# Editing a minibinder against a Spirochaetota cupin protein

The target was the cupin type-2 domain-containing protein from a Spirochaetota bacterium.

Target sequence: MYEHFVIRAWKERGELCEKPYKREIVPLFGPELRKVPEFNVNITYIDPFSRTQYHSHVIAELIWVLSGHGEVLMEKEKYALEPDTVLYVPKGVFHHIINNSPETMKLINVFAPGMNRAEQKKRVVTKDPPVEQGRD

Starting minibinder, 72 residues: GKLTTEQKIEILKMKLEFYEDMEADQLYYYGDAIANGEDPSTVDMWFNMAVESRREVRITQAELAAEQAKLN

Computed backbone of the complex, before any changes:
């Protein structure tokens, strides 16, 4: 009866983000996914020598490093990341996860409260330059 | 671990592109901080981060050239 709440995350696939933010974001739970209204939970695999956007969002996030090494920039302060580092990102705080290693970094991301994906995307604020596209 | 020359070259190319992209972004953030009148510590932070990324680019370029030379 609770089988749908027991997820084998390694069997799940997610959204592939393009360079320079190459990573896979694998949703596990949320209001739209398995009808979990209290939070969104993802696994994120950040590619070797890659990073997330420098961004903020209107909901709080907990990030837990499962494997790999790198850095987080939270506003103006940089912190080392290693396995079992846990960090809390208050709403509105700009942050940026950096994988400056040749190995994949694996993270759990928990957002609370739960929010549908379209609304979540509208609430993200980024300071990154526009991604250049092939144009002519 | 044990990496082939070709594997090392692939890693160094990823690292080079990564630091090139990082430097470009950090210079963008630096210019944006100036334009928005952000405090000097924020402006200096972005500039110093860009300088460090540029340094990593130069080191990685040298490492890549050395590895590529092993194939010729």
């Amino acid at each position: 009866m609770y089988e749908h709440f027991v997820i084998r995350a390694w069997k799940e696939r997610g959204e592939l983000c393009e360079k320079p933010y190459k990573r896979e974001i694998v949703p596990l739970f949320g209001p739209e996914l398995r009808k979990v209204p209290e939070f969104n939970v993802n696994i994120t695999y950040i590619d070797p020598f890659s990073r997330t956007q420098y961004h903020s969002h209107v909901i709080a996030e907990l990030i837990w490093v499962l494997s790999g090494h790198g850095e987080v920039l939270m506003e103006k302060e940089k912190y080392a990341l290693e396995p079992d580092t846990v960090l809390y990102v208050p709403k509105g705080v700009f942050h940026h996860i950096i994988n400056n290693s040749p190995e994949t970094m694996k993270l759990i991301n928990v957002f609370a409260p739960g929010m549908n994906r379209a609304e979540q995307k509208k609430r993200v604020v980024t300071k990154d330059p526009p991604v250049e596209q092939g144009r002519d | 671990g044990k990496l082939t020359t070709e594997q090392k070259i692939e890693i160094l190319k990823m690292k080079l592109e990564f630091y090139e992209d990082m430097e470009a972004d950090q210079l963008y953030y630096y210019g944006d901080a100036i334009a928005n009148g952000e405090d000097p510590s924020t402006v200096d932070m972005w500039f110093n981060m860009a300088v460090e990324s540029r340094r990593e680019v130069r080191i990685t370029q040298a490492e890549l050239a050395a590895e590529q030379a092993k194939l010729n």

Every structure and binding outcome described here was computed rather than measured.

## Step 1: Y28F and E38D

The binder's Tyr28, in helix 1, lay against target Asp128 and Pro129, and its loop residue Glu38 formed a salt bridge with target Lys127. The predicted effect of these edits on binding, judged against the parent sequence (the best design so far), was neutral, so neither was kept. Phe28 rested on target Pro129 and Pro130, while Asp38 hardly reached Lys127. New polar contacts elsewhere may have offset the lost bridge.

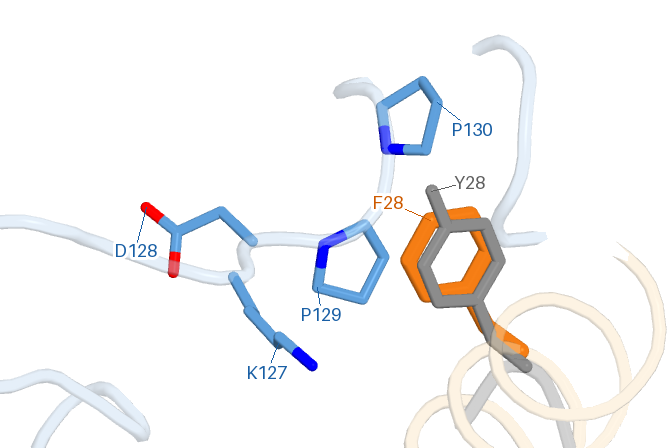
Y28F beside target Lys127 to Pro130, with the old side chain gray, the new one orange and target residues blue. In every panel, a dashed line is a polar contact in that particular model; the text follows the consensus of the predictions, so the two can differ.

## Step 2: F18M and Y28F

Phe18, in binder helix 1, sat against target Phe49, Ser50, Ile98 and Asn100; Tyr28 touched target Asp128 and Pro129. In silico, this variant's affinity declined relative to the parent sequence. Met18 lost Ser50, and Phe28 sat as before. I suspect the missing ring at position 18, although neither edit was tested alone.

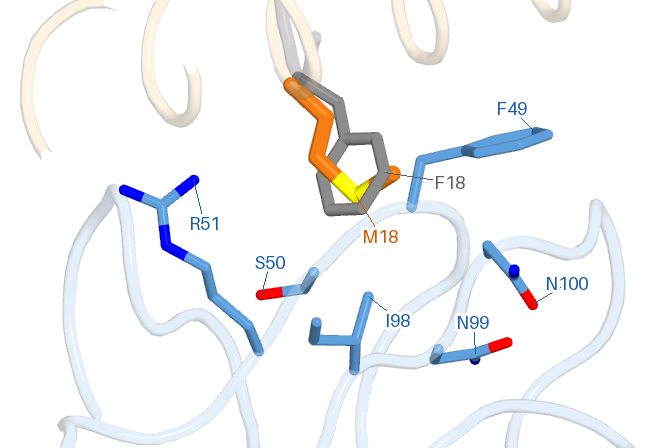
F18M among target Phe49, Ser50, Ile98 and Asn100.

## Step 3: F18Y and T42W

Binder Phe18 gained a hydroxyl at the same patch, and tryptophan replaced Thr42 in helix 2, which had hydrogen-bonded to target Lys76. Modelled binding was weaker than that of the parent sequence. Tyr18 lost target Ile98. Trp42 leaned on target Glu75 and Lys76, but the hydrogen bond disappeared, as did binder Asp39's salt bridge to Lys76. Either site could have been responsible.

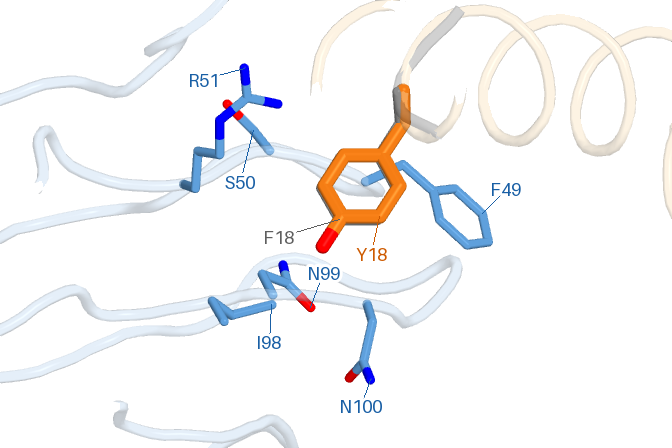
F18Y with target Phe49, Ser50, Ile98 and Asn100.

## Step 4: M22Q and D39H

Met22, in binder helix 1, packed against target Arg51 and Ile98, while Asp39 in the loop paired with target Lys76. Given these edits, predicted binding dropped. Both new side chains only grazed those partners, so the cost probably came from lost nonpolar packing, a lost charge pair, or both.

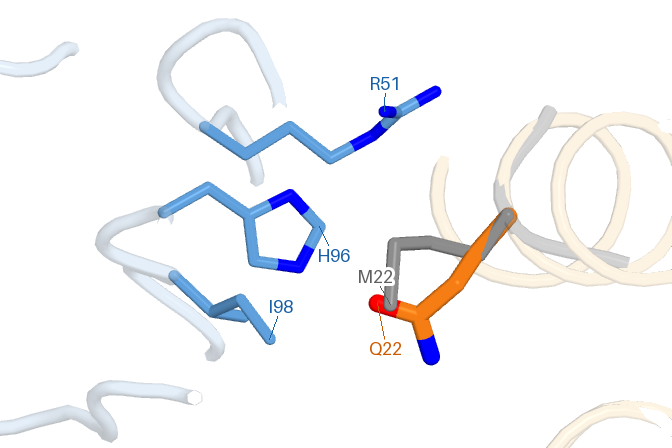
M22Q near target Arg51, His96 and Ile98.

## Step 5: M22I and M45V

Two binder methionines became branched residues: Met22, against target Arg51 and Ile98, and Met45 in helix 2, against target Lys76. The computed effect on binding was neutral, and the parent sequence stood. Both replacements held the same partners, suggesting that shorter nonpolar side chains could do this packing.

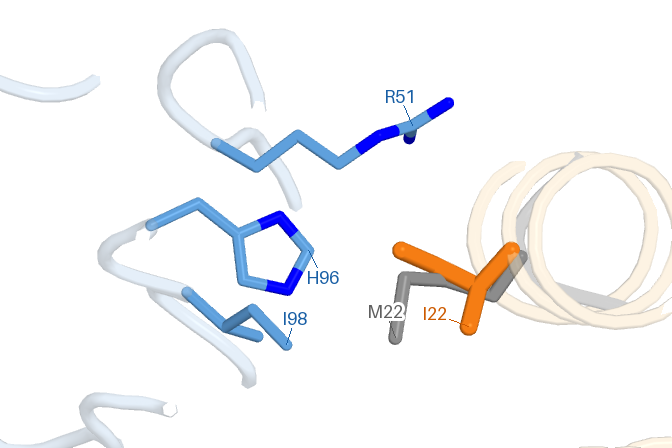
M22I facing target Arg51, His96 and Ile98.

## Step 6: M14V

Met14, in binder helix 1, only brushed target Phe49. The variant's predicted affinity was on par with the parent sequence, which was retained. Val14 skimmed target Pro48 and Phe49, as one might expect of a peripheral position. Binder Glu38 lost its bridge to target Lys127 without evident cost.

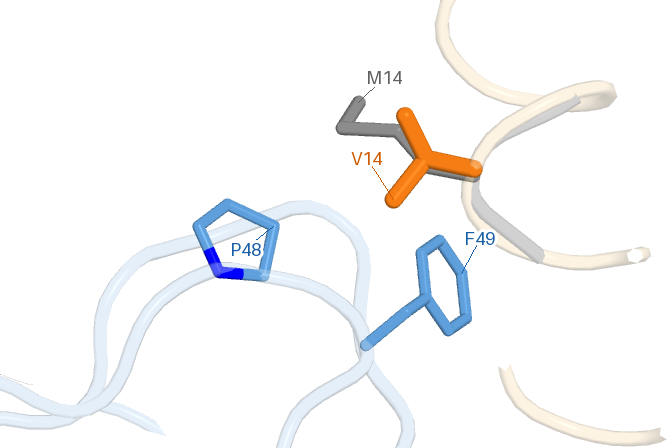
M14V next to target Pro48 and Phe49.

## Step 7: Y29W

Tyr29, in binder helix 1, rested against target Lys127. With tryptophan there, modelled binding was stronger than that of the parent sequence, and the edit was carried forward. Trp29 reached target Tyr54, His96 and Asp128 as well as Lys127, whose backbone it hydrogen-bonded. The larger indole probably spanned a gap between these segments that tyrosine could not fill.

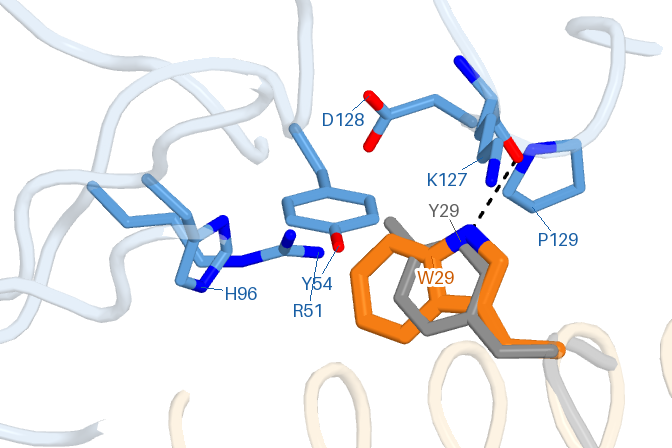
Y29W among target Tyr54, His96, Lys127 and Asp128.

## Step 8: W29L and S41E

Leucine replaced that broadly packed Trp29, and glutamate replaced Ser41 in binder helix 2, a hydrogen-bond partner of target Lys76. Predicted binding fell below that of the new parent sequence. Leu29 kept only its packing against target Lys127. Glu41 formed a salt bridge with Lys76, apparently too little to make up for the indole.

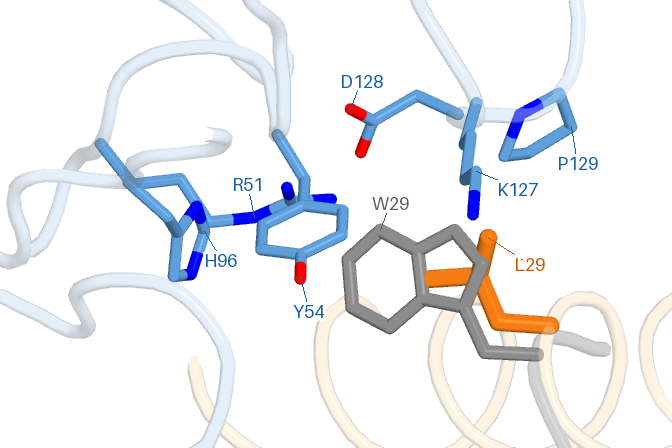
W29L with target Tyr54, His96, Lys127 and Asp128.

## Step 9: T42D

Binder Thr42 had hydrogen-bonded to target Lys76. The predicted effect of T42D, judged against the parent sequence, was neutral, and it was not kept. Asp42 made a salt bridge to Lys76, but binder Asp39 and Ser41 lost their bonds to it. The lysine seems simply to have traded partners.

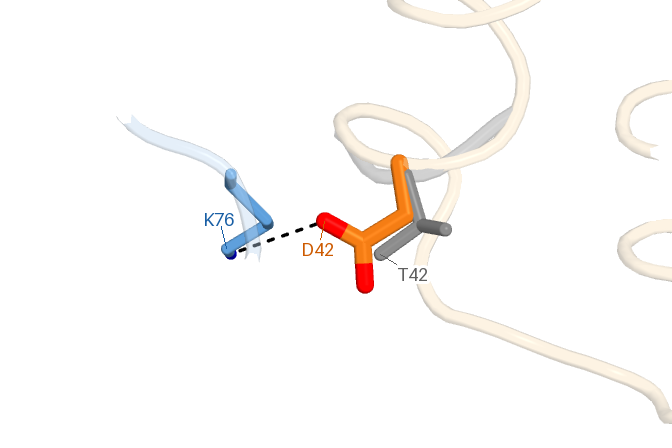
T42D beside target Lys76.

## Step 10: I11L and K15M

In binder helix 1, Ile11 lightly touched target Phe49 and Pro102, and Lys15 lay against Phe49. In silico, affinity declined steeply relative to the parent sequence. The variant could not be placed reliably on the target, so there were no contacts to explain the loss or single out either edit.

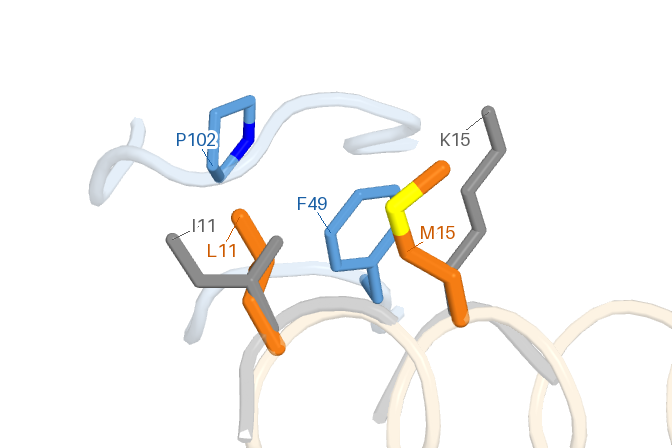
I11L and K15M laid onto the earlier design's pose, near target Phe49 and Pro102.

## Step 11: M22K and S41A

Binder Met22 touched target Arg51 and Ile98, and Ser41 hydrogen-bonded to target Lys76. This variant's computed binding was far weaker than that of the parent sequence. Lys22 scarcely met either of methionine's partners, and Ala41 made no lasting contact. A positive charge beside Arg51 was plausibly unfavorable, though the missing serine hydroxyl may also have mattered.

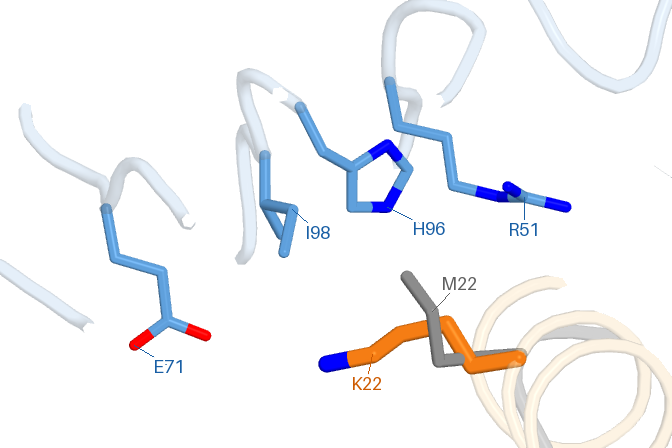
M22K near target Arg51, Glu71, His96 and Ile98.

## Step 12: Q26E and I59K

Neither Gln26 in binder helix 1 nor Ile59 in helix 2 consistently touched the target. Given these edits, predicted binding rose, and both joined the parent sequence. The new residues made no steady contact either, but binder Trp29 gained target Arg51 and Pro129, while binder Met22 let go of Arg51. An indirect effect of charge or helix positioning is possible; the contacts do not settle it.

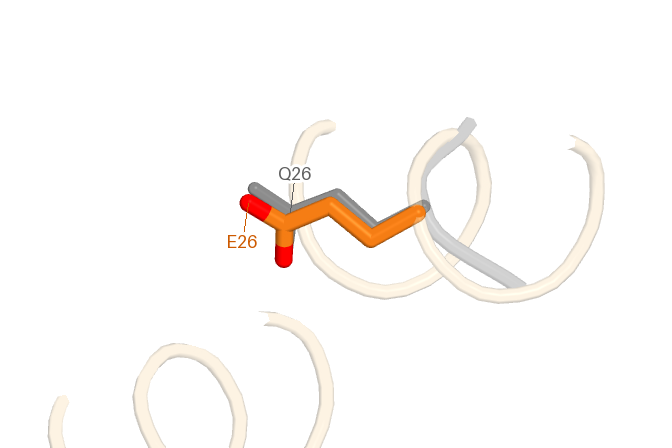
Q26E, with no target residue close enough to draw.

## Step 13: F18W and E38I

Binder Phe18 still lay on target Phe49, Ser50, Ile98 and Asn100, and Glu38 paired with target Lys127. The modelled effect, against the parent sequence, was a reduction in binding. Trp18 exchanged Asn100 for target Arg51, Ile38 had no stable partner, and binder Trp29 stopped packing against Lys127. The bigger ring may have fitted poorly, but the losses around Lys127 were equally plausible causes.

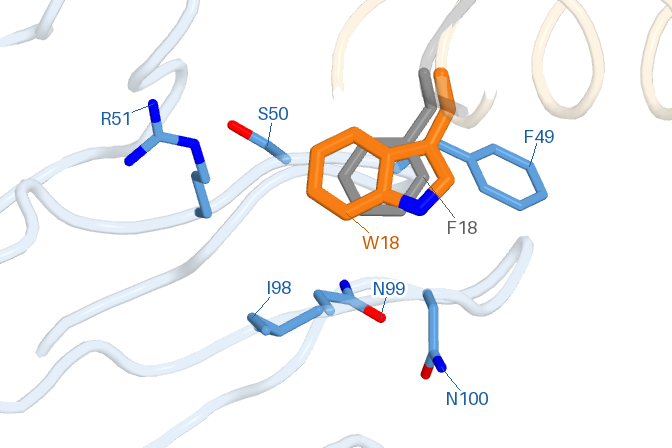
F18W among target Phe49, Arg51, Ile98 and Asn100.

## Step 14: M49E and R58E

In binder helix 2, Met49 touched target Leu73, while Arg58 had no regular target contact. In silico, affinity improved over the parent sequence, and both edits were kept. Glu49 left Leu73 to form a salt bridge with Lys78 on a target strand. That pair is the visible explanation, though R58E may have helped by making the binder more negative opposite a lysine-rich surface.

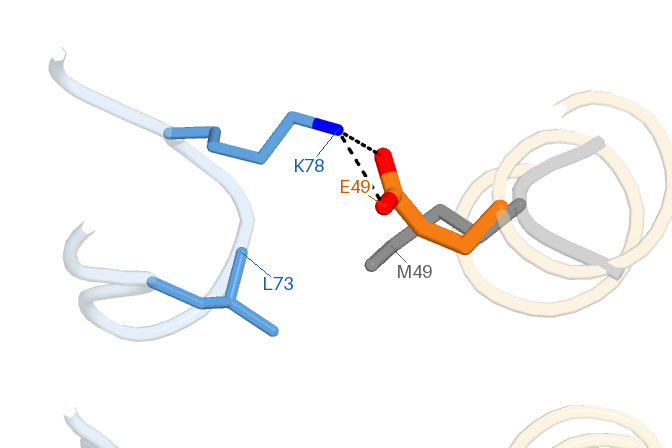
M49E with target Leu73 and Lys78.

## Step 15: F18L and Y28Q

These edits removed two binder rings: Phe18, on the patch around target Phe49 and Ile98, and Tyr28, now on target Pro129 and Pro130. Predicted binding was weaker than that of the parent sequence. Leu18 swapped Ile98 for target Arg51, Gln28 merely grazed Pro129, and binder Trp29 lost target Arg51, His96 and Pro129. One or both rings may have helped seat the helix.

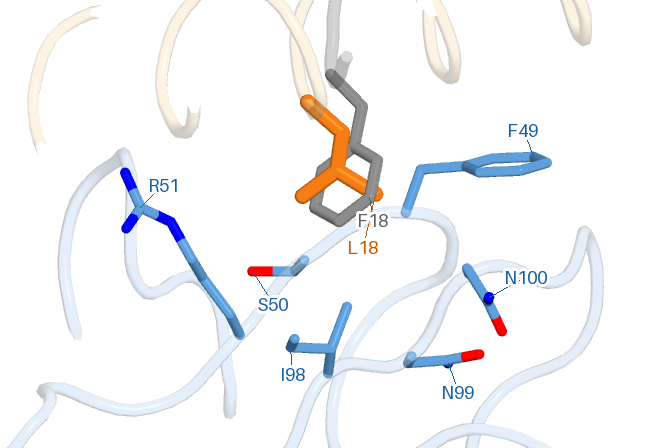
F18L beside target Phe49, Arg51, Ile98 and Asn100.

## Step 16: I11V and K15T

Binder Ile11 by now packed against target Phe49 and Pro102, with Lys15 also on Phe49. Given these edits, computed binding dropped far below that of the parent sequence. Both shorter residues still touched Phe49, and only Pro102 was lost, which hardly explains so large an effect. Threonine's low helix propensity may have contributed.

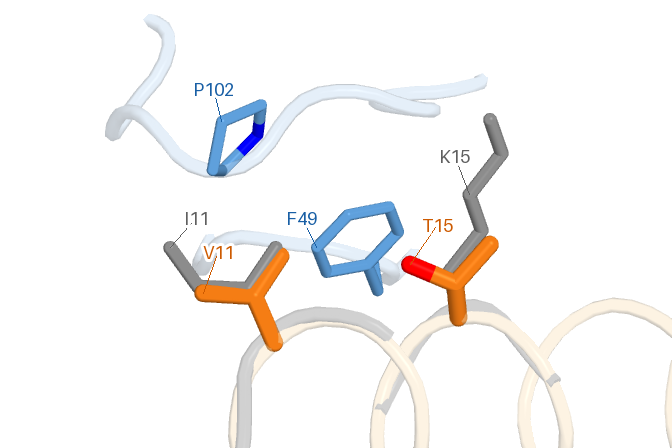
I11V and K15T near target Phe49 and Pro102.

## Step 17: W29M and W46L

Binder Trp29 contacted target Arg51, Tyr54, His96 and Lys127 to Pro129; Trp46, in helix 2, lay on target Tyr54 and Leu73. The predicted effect of replacing both was neutral, leaving the parent sequence unchanged. Met29 retained Tyr54, Lys127 and Asp128, while Leu46 made no steady contact. New contacts, including a salt bridge from binder Glu52 to target Lys78, may account for this surprising tolerance.

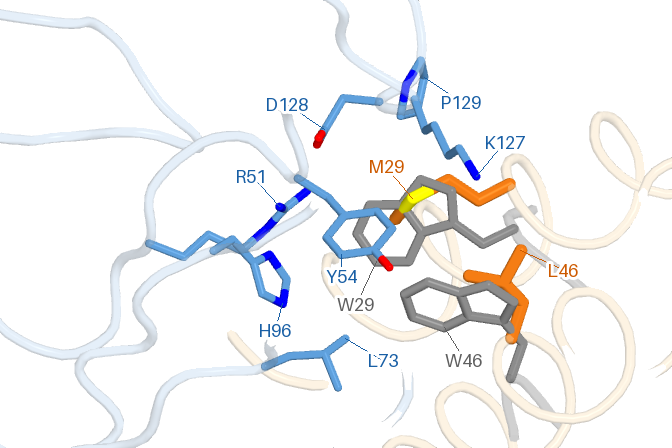
W29M and W46L with target Tyr54, Leu73, His96 and Lys127.

## The final design and what the target wants

The best design came from step 14 and carried Q26E, Y29W, M49E, R58E and I59K. Its predicted binding was far better than the starting design's, and its interface was modelled with confidence.

Final sequence: GKLTTEQKIEILKMKLEFYEDMEADELYWYGDAIANGEDPSTVDMWFNEAVESRREVEKTQAELAAEQAKLN

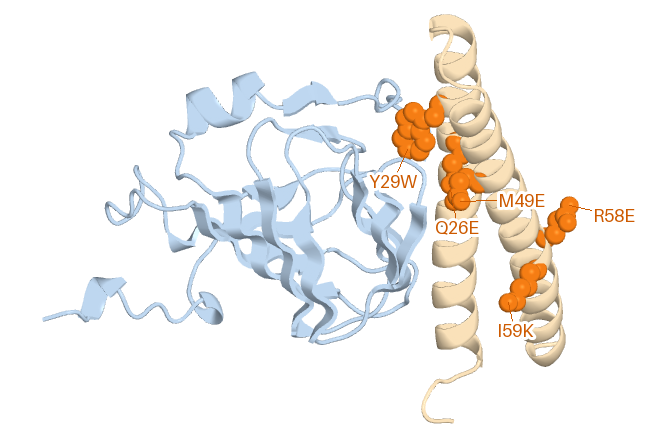
The final complex, with the target pale blue, the binder pale orange and side chains that differ from the start as orange spheres.

The predictions favored a binder whose first helix covered target Phe49 with Ile11, Lys15 and Phe18. Both joint replacements of positions 11 and 15 were very costly, and every variant lacking Phe18 did worse, although each carried a second edit. Binder position 22 appeared to prefer a nonpolar residue, methionine or isoleucine, over glutamine or lysine.

At binder position 29, tryptophan gave the only gain traceable to a single edit, linking target Tyr54 and His96 to the Lys127 loop. In paired edits, methionine there was tolerated, whereas the leucine variant fell back. A ring at position 28 seemed to suit target Pro129 and Pro130.

Around this packing, the favored design set acidic residues against basic ones: binder Glu17, Asp25, Glu38, Asp39 and Glu49 met target Lys19, Arg51, Lys127, Lys76 and Lys78, respectively. The predictions gave no reason to crowd more acids around target Lys76, and they argued against placing a positive charge beside target Arg51 or disturbing the packing on target Phe49.